# A Nanobody on a Helical Face of a DUF2019 Domain

## The surface to be covered

The target was a DUF2019 domain-containing protein from *Aurantimonas* sp. CSK15Z-1. The binder, a nanobody, had to cover a face built mostly from helices. Leucine, valine and phenylalanine side chains gave that face a greasy centre, polar and basic residues surrounded it, and a loop with a lysine, a glycine and a tryptophan formed one edge.

Target sequence: MTTQPLISLTLQELVAEFVEVSLQQERAERLLEQSKINRAVRRRFEIRDELKCRDGDQRRMLRDLYDHPSSQVQLNAASSTLFHFPEEARQKIEYLSRWEVGLVALEARTLLSALDKRGWVPT

Starting binder: QVQLVESGGGLVQAGGSLRLSCAASGSDSSIDDMGWYRQAPGKQRELVAAINSDDIPQYADSVKGRFTLSRDNAKNTVYLQMNSLKPEDTAVYYCNVFGLLPYWGQGTQVTVSS

Computed backbone of the complex, before any changes:
């Protein structure tokens, strides 16, 4: 996890940090270290929000991560780009919910449940 | 951001009861779905009970008739009343709040001795 303020990072650095914290989340989930999981998720939200604030809403850059080797990175990228690519992102999340195991699959199923409920719309 | 405060776990004998609570707070306090998941050692985390924004509860088959989920929307709090507890209910119970993004609590241990 970088110690630099997120506003000072380039777009490529923000995407790299997104991947790094997603991998930290993945490791913490395998070890069932809930406080570390929550810390990684909060940091990922900060990165997502910084990308959203960049000119043109740069969260769309995370689409390139849909084929990343880590299923946690794939899920995090898809969930962060539902506004931009609603069909493609949903298809990725559905794949993970069906074919993955552990917390990634549970998180994917929880997200699909939220998408299908009244009132929740990605922004 | 959402903050979760869990309570109510502990040690109880089989046939006993416990009541878990999860209070959600934060700048995004309009909470649509809240629920409880559990994870026993060596097993996958599984849904126990969840309640949607229309106050319609859903339960895992293994807990139907024994567990009751209720929601206090004024306090953004869900309660899980667990009756007729069995040793197989032993697990860490996690509160989950789904708003903009899923959040998990730190978990609370429930141990049911035979």

In the target's numbering, Val41, Phe45 and Leu111 belonged to the greasy centre, and Lys117, Gly119 and Trp120 to the edge. Numbering is sequential along each chain, not an antibody scheme. Every pose and every effect on binding described here came from a structure prediction model, not from a laboratory test. The starting design, the first running best, could not be placed on the target with confidence, so its contacts were unknown.

## CDR3 and the neighbouring loops

The first mutant was Phe98Ile/Leu101Asp, with both mutations in CDR3. Neither original residue had a reliably placed contact. Predicted target binding was diminished, and the running best was kept. The new pose was uncertain too. One inference is that aspartate's negative charge suited a greasy surface poorly, though the isoleucine may have contributed.

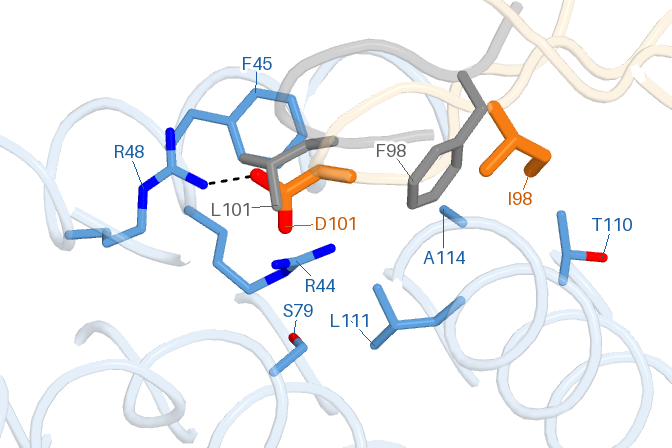
Leu101Asp and Phe98Ile in the binder, with the old side chains in gray, the new ones in orange, and target residues including Phe45, Thr110 and Leu111 in blue. Throughout, dashed lines are the polar contacts of just the one model drawn; the description keeps to bonds found in a majority of the models.

Next came Ser53Asp in CDR2 with Leu100Tyr in CDR3, again at positions without dependable contacts. Relative to the running best, the double mutant was predicted to be an equivalent binder of the target, and neither mutation was carried forward. With no trustworthy pose, the contacts could not say whether two effects had cancelled or neither mattered.

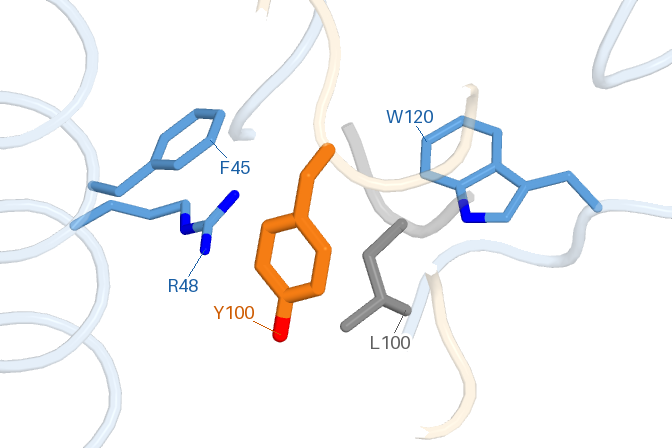
Leu100Tyr in the binder, drawn with target residues Phe45, Arg48 and Trp120.

Asp33Val in CDR1 was then paired with Leu100Gly in CDR3. The first replaced a charge with a small greasy side chain; the second removed a side chain altogether. After these mutations, the predicted affinity for the target was lower, and the running best stood. No confident contacts existed before or after, so the cause remained open.

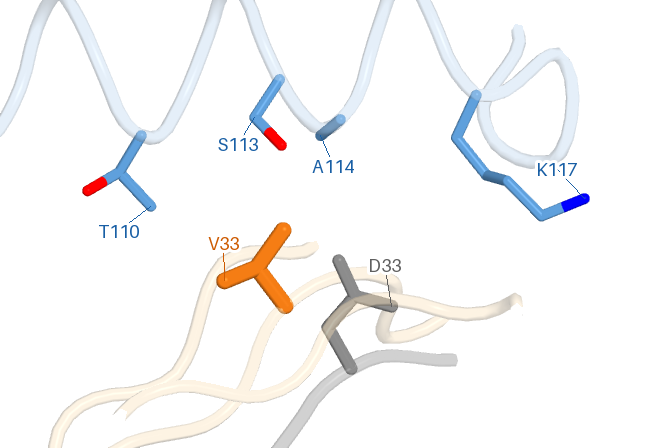
Asp33Val in the binder, drawn with target residues Thr110, Ser113, Ala114 and Lys117.

Asp54Glu in CDR2 and Leu101Met in CDR3 were both conservative mutations, made where no contact had been settled. The pair was worth a look because it was not predicted to move binding to the target; the running best was left unchanged. The pose stayed unresolved, but the result fits the chemistry: glutamate kept the negative charge, and methionine kept a greasy side chain.

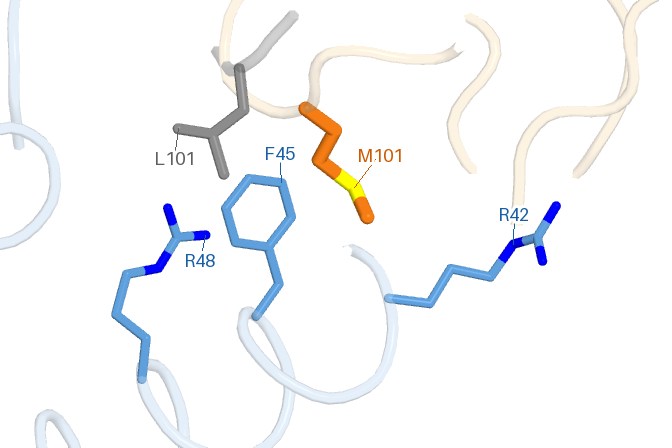
Leu101Met in the binder, drawn with target residues Arg42, Phe45 and Arg48.

The mutant Phe98Tyr/Leu100Lys added a hydroxyl group at one CDR3 position and a positive charge at another. The old residues' partners were still unknown. The reading here was a probable loss in affinity, as modelled, and neither mutation was kept. No reliable contacts emerged. Lysine's charge may have been costly in place of a greasy leucine, but tyrosine's share could not be separated.

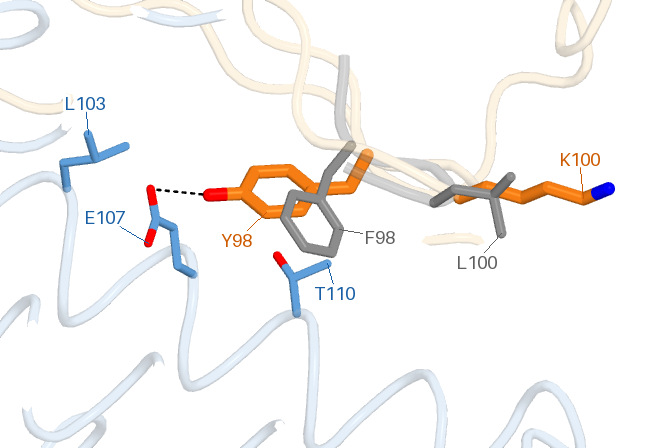
Phe98Tyr and Leu100Lys, with the old binder laid onto the new pose and target residues Leu103, Glu107 and Thr110 drawn.

## The CDR1 pair and its partners

Asp32Leu/Asp33Ile replaced two adjacent acids in CDR1, neither with a known contact, by greasy residues. This variant was predicted to be a stronger binder than the running best, and both mutations were carried forward. The binder could now be placed: Ile33 packed against the target's Arg118, while Leu32 had no lasting contact. Losing two negative charges probably helped CDR1 settle on the target, but the two mutations were not tested apart.

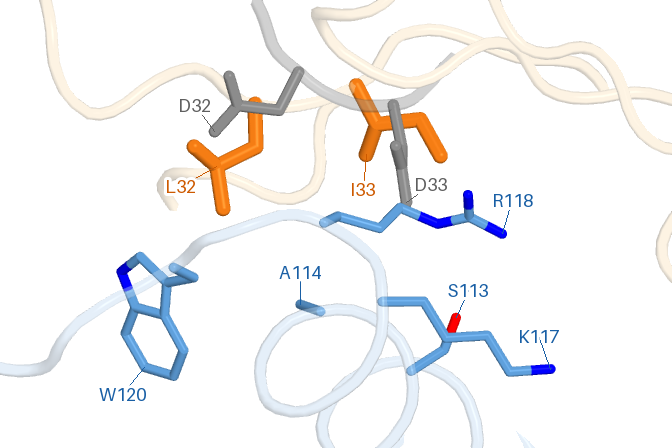
Asp32Leu and Asp33Ile in the binder, drawn with target residues Ser113, Ala114, Lys117, Arg118 and Trp120.

In the new running best, Gln58 of CDR2 hydrogen-bonded to Arg118, and Leu101 of CDR3 packed on Leu111. The next mutant was Gln58Tyr/Leu101Tyr. Its predicted target binding was greatly diminished, and the running best was retained. The confident pose disappeared, so no new contacts could be read. Tyrosine's polar hydroxyl may have been unwelcome at position 101, beside a greasy leucine.

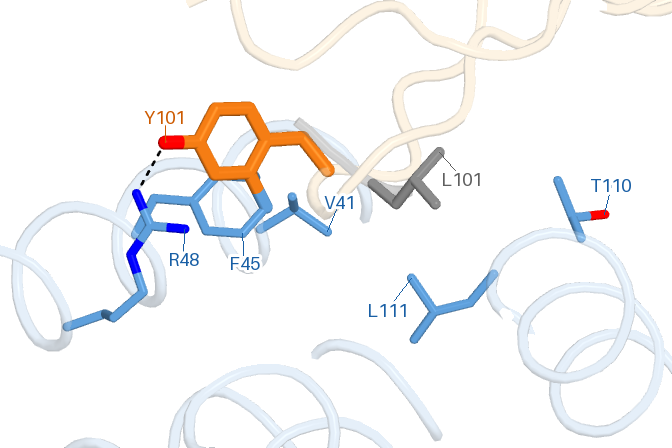
Leu101Tyr in the binder, drawn with target residues Val41, Phe45, Thr110 and Leu111.

Leu32Tyr/Leu101Val touched both loops at once. Leu32 still lacked a steady partner; Leu101 lay against Leu111. Relative to the running best, the mutations made a much poorer predicted binder, and they were dropped. Placement was again lost. Valine is shorter than leucine and may have filled the contact less well, although the tyrosine could also have done harm.

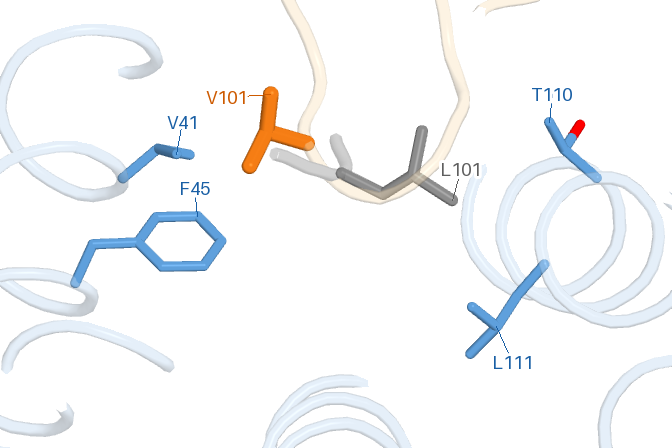
Leu101Val in the binder, drawn with target residues Val41, Phe45, Thr110 and Leu111.

## The tip of CDR3

Leu100Gly and Leu101Phe were introduced together. Leu100 had packed on Phe45, and Leu101 on Leu111. After the mutations, the predicted affinity for the target was much higher, and both were carried forward. The binder shifted. Phe101 took over the packing on Phe45, while Gly100 made only marginal contact with Phe45 and Trp120. Elsewhere, Gln1 gained a hydrogen bond to Arg42, Leu32 reached Gly119 and Ile33 reached Ala114, while Tyr103 gave up Arg42. Contact between two aromatic rings plausibly helped, but the pair's effects were not separated.

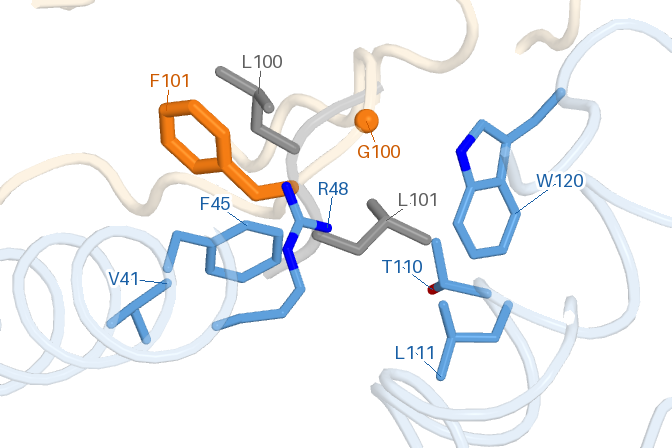
Leu100Gly and Leu101Phe in the binder, drawn with target residues Val41, Phe45, Leu111 and Trp120.

In Phe101Leu/Pro102Leu, the residues replaced had packed on Phe45 and Val41 respectively. The mutant was worth a look because it was predicted to impair binding to the target severely; the running best stayed in place. Leu101 still met Phe45, but Leu102 turned to Glu107. Asn52 lost its hydrogen bond to Ser113 and its packing on Lys117, moving to Arg118. Trading greasy Val41 for an acidic neighbour may have been part of the cost.

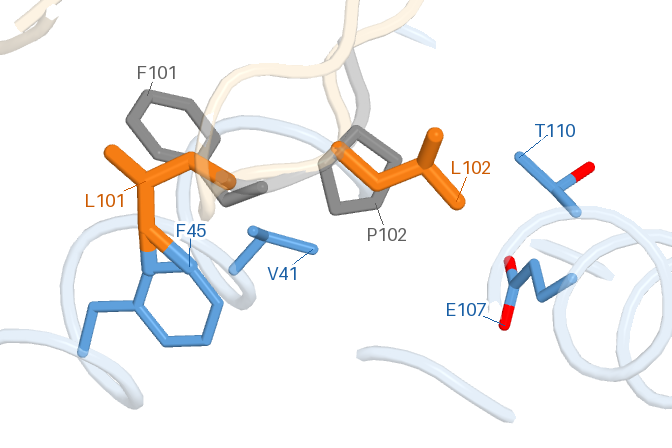
Phe101Leu and Pro102Leu in the binder, drawn with target residues Val41, Phe45, Glu107 and Thr110.

Position 102 changed again in Ile31Met/Pro102Phe. Ile31 had no steady target contact, while Pro102 packed on Val41. The reading was a probable loss in predicted affinity, and neither mutation was kept. Met31 remained without a partner. Phe102 packed on Glu107 and Thr110, Leu32 left Gly119, and Asn52 again exchanged Ser113 and Lys117 for Arg118. A larger side chain in place of proline probably disturbed the fit.

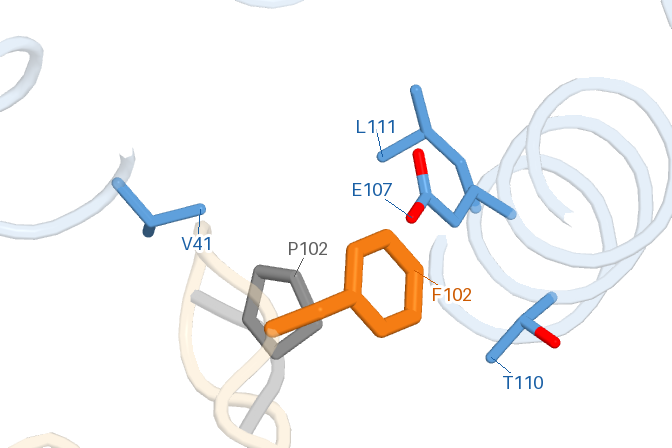
Pro102Phe in the binder, drawn with target residues Val41, Glu107, Thr110 and Leu111.

## The loop edge and the greasy centre

Leu32Tyr/Asn52Ser addressed the edge of the site. Leu32 had packed on Gly119 and Trp120; Asn52 had hydrogen-bonded to Ser113 and packed on Lys117. This variant was predicted to be a weaker binder than the running best, which was kept. Tyr32 held its old partners and added Arg118, while Ser52 switched to Arg118. Losing the salt bridge between the binder's Asp54 and the target's Lys117 offers a plausible reason, since opposite charges had been paired there.

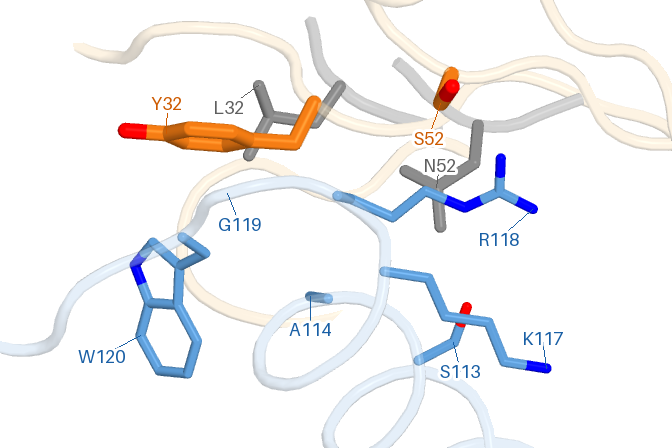
Leu32Tyr and Asn52Ser in the binder, drawn with target residues Ser113, Lys117, Arg118, Gly119 and Trp120.

The mutant Gln58Asn/Phe101Met paired a CDR2 residue that had no steady contact in the shifted pose with the phenylalanine packed on Phe45. Predicted target binding was greatly enhanced, and both mutations were carried forward. Asn58 still had no steady partner. Met101 packed on both Val41 and Phe45, perhaps because its long, flexible side chain suited the greasy centre. The contacts left any contribution from Asn58 unexplained.

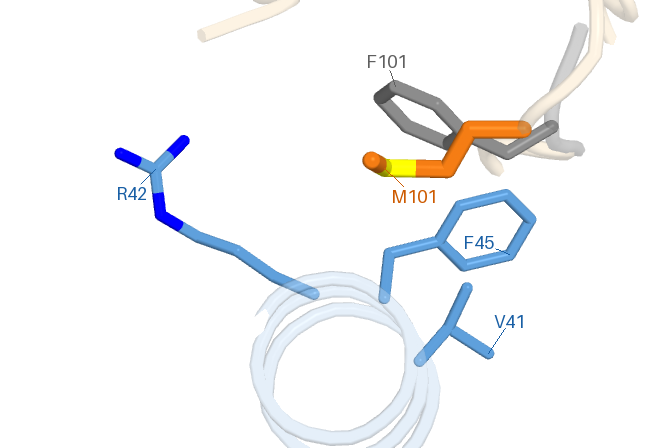
Phe101Met in the binder, drawn with target residues Val41, Arg42 and Phe45.

Leu32Gly removed the side chain packed on Gly119 and Trp120, while Gly100Gln added one where glycine only grazed Phe45 and Trp120. Relative to the running best, these mutations made a far poorer predicted binder of the target, and both were rejected. No confident placement survived. Loss of leucine's greasy contact is a likely factor, though the glutamine may also have interfered.

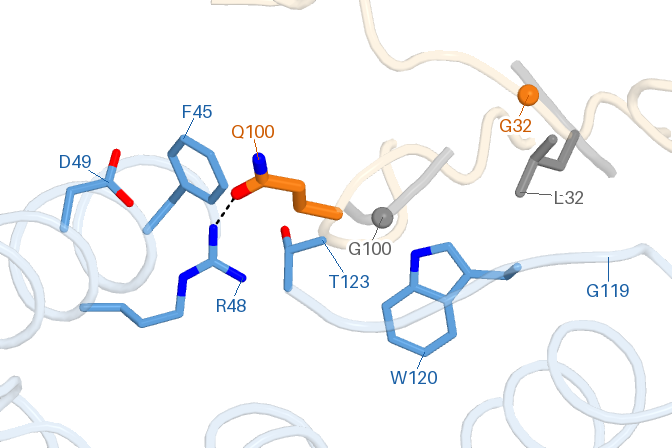
Leu32Gly and Gly100Gln in the binder, drawn with target residues Phe45, Gly119 and Trp120.

Phe98Leu/Pro102Ile altered two well-placed CDR3 residues. Phe98 had packed on Thr110, Leu111, Ala114 and Trp120, and Pro102 on Val41 and Phe45. After the mutations, the predicted affinity for the target was much lower, and the running best was unchanged. Leu98 kept only Ala114 and Trp120; Ile102 moved to Glu107, Thr110 and Leu111. Trp104 gained a hydrogen bond to Glu107, but Asn52 lost its contacts with Ser113 and Lys117. Leucine probably could not replace the broad contact of phenylalanine's ring.

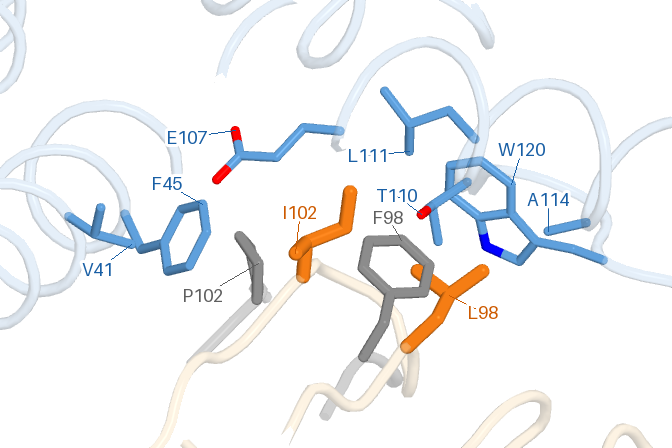
Phe98Leu and Pro102Ile in the binder, drawn with target residues Val41, Phe45, Glu107, Leu111 and Trp120.

Ser53Ala/Met101Ile combined a CDR2 residue lightly touching Lys117 with the methionine packed on Val41 and Phe45. The mutant was worth a look because it was predicted to impair binding to the target, and neither mutation was adopted. Ala53 grazed Arg118 instead, and Ile101 kept Phe45 but not Val41. Asn52 lost its hydrogen bonds to Ser113, and Tyr103 its packing on Asn38. Isoleucine's shorter, branched side chain may have covered the greasy centre less well.

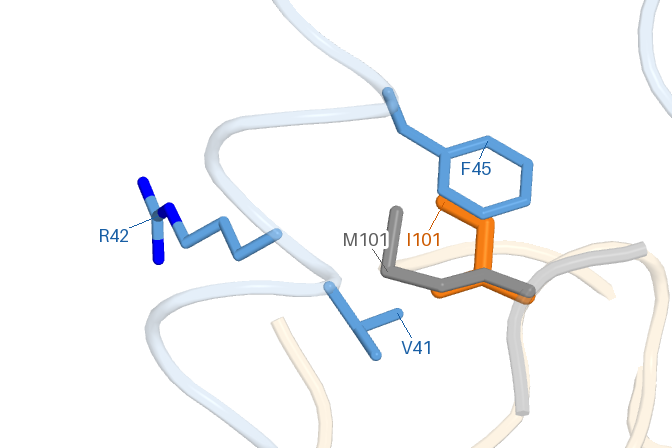
Met101Ile in the binder, drawn with target residues Val41, Arg42 and Phe45.

The overall best was therefore the design carrying Asp32Leu, Asp33Ile, Gln58Asn, Leu100Gly and Leu101Met. It was predicted to bind far better than the starting design, in a confidently modelled pose.

Final binder: QVQLVESGGGLVQAGGSLRLSCAASGSDSSILIMGWYRQAPGKQRELVAAINSDDIPNYADSVKGRFTLSRDNAKNTVYLQMNSLKPEDTAVYYCNVFGGMPYWGQGTQVTVSS

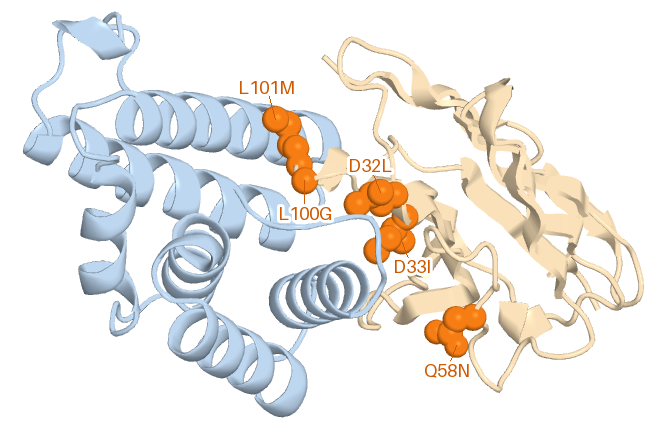
The whole final complex, with the target in pale blue, the binder in pale orange, and the side chains that differ from the start as orange spheres.

## What this target wants from a binder

The predictions favor a greasy CDR3 core. Position 98 wants phenylalanine, which spans Thr110, Leu111, Ala114 and Trp120; isoleucine, tyrosine and leucine all appeared in poorer mutants. Position 101 favors a long, flexible, greasy side chain such as methionine against Val41 and Phe45. Phenylalanine also served there, whereas aspartate, tyrosine, valine and isoleucine came with losses. Proline is preferred at 102, since leucine, phenylalanine and isoleucine all shifted contact towards Glu107 in weaker mutants. Glycine at 100 depends on its surroundings: it accompanied both a loss and a large gain.

In CDR1, leucine at 32 suits Gly119 and Trp120, and isoleucine at 33 suits Ser113 and Ala114. In CDR2, the predictions favor keeping Asn52 for Ser113 and an acid at 54 for Lys117. The framework helps as well, with Arg45 hydrogen-bonding to Gln34 and Gln1 to Arg42.

What to avoid is charge in the greasy centre, bulk in place of Pro102, and loss of the side chain at 32. Most mutations were tested in pairs, so these preferences are inferences about positions, not proven effects of single residues.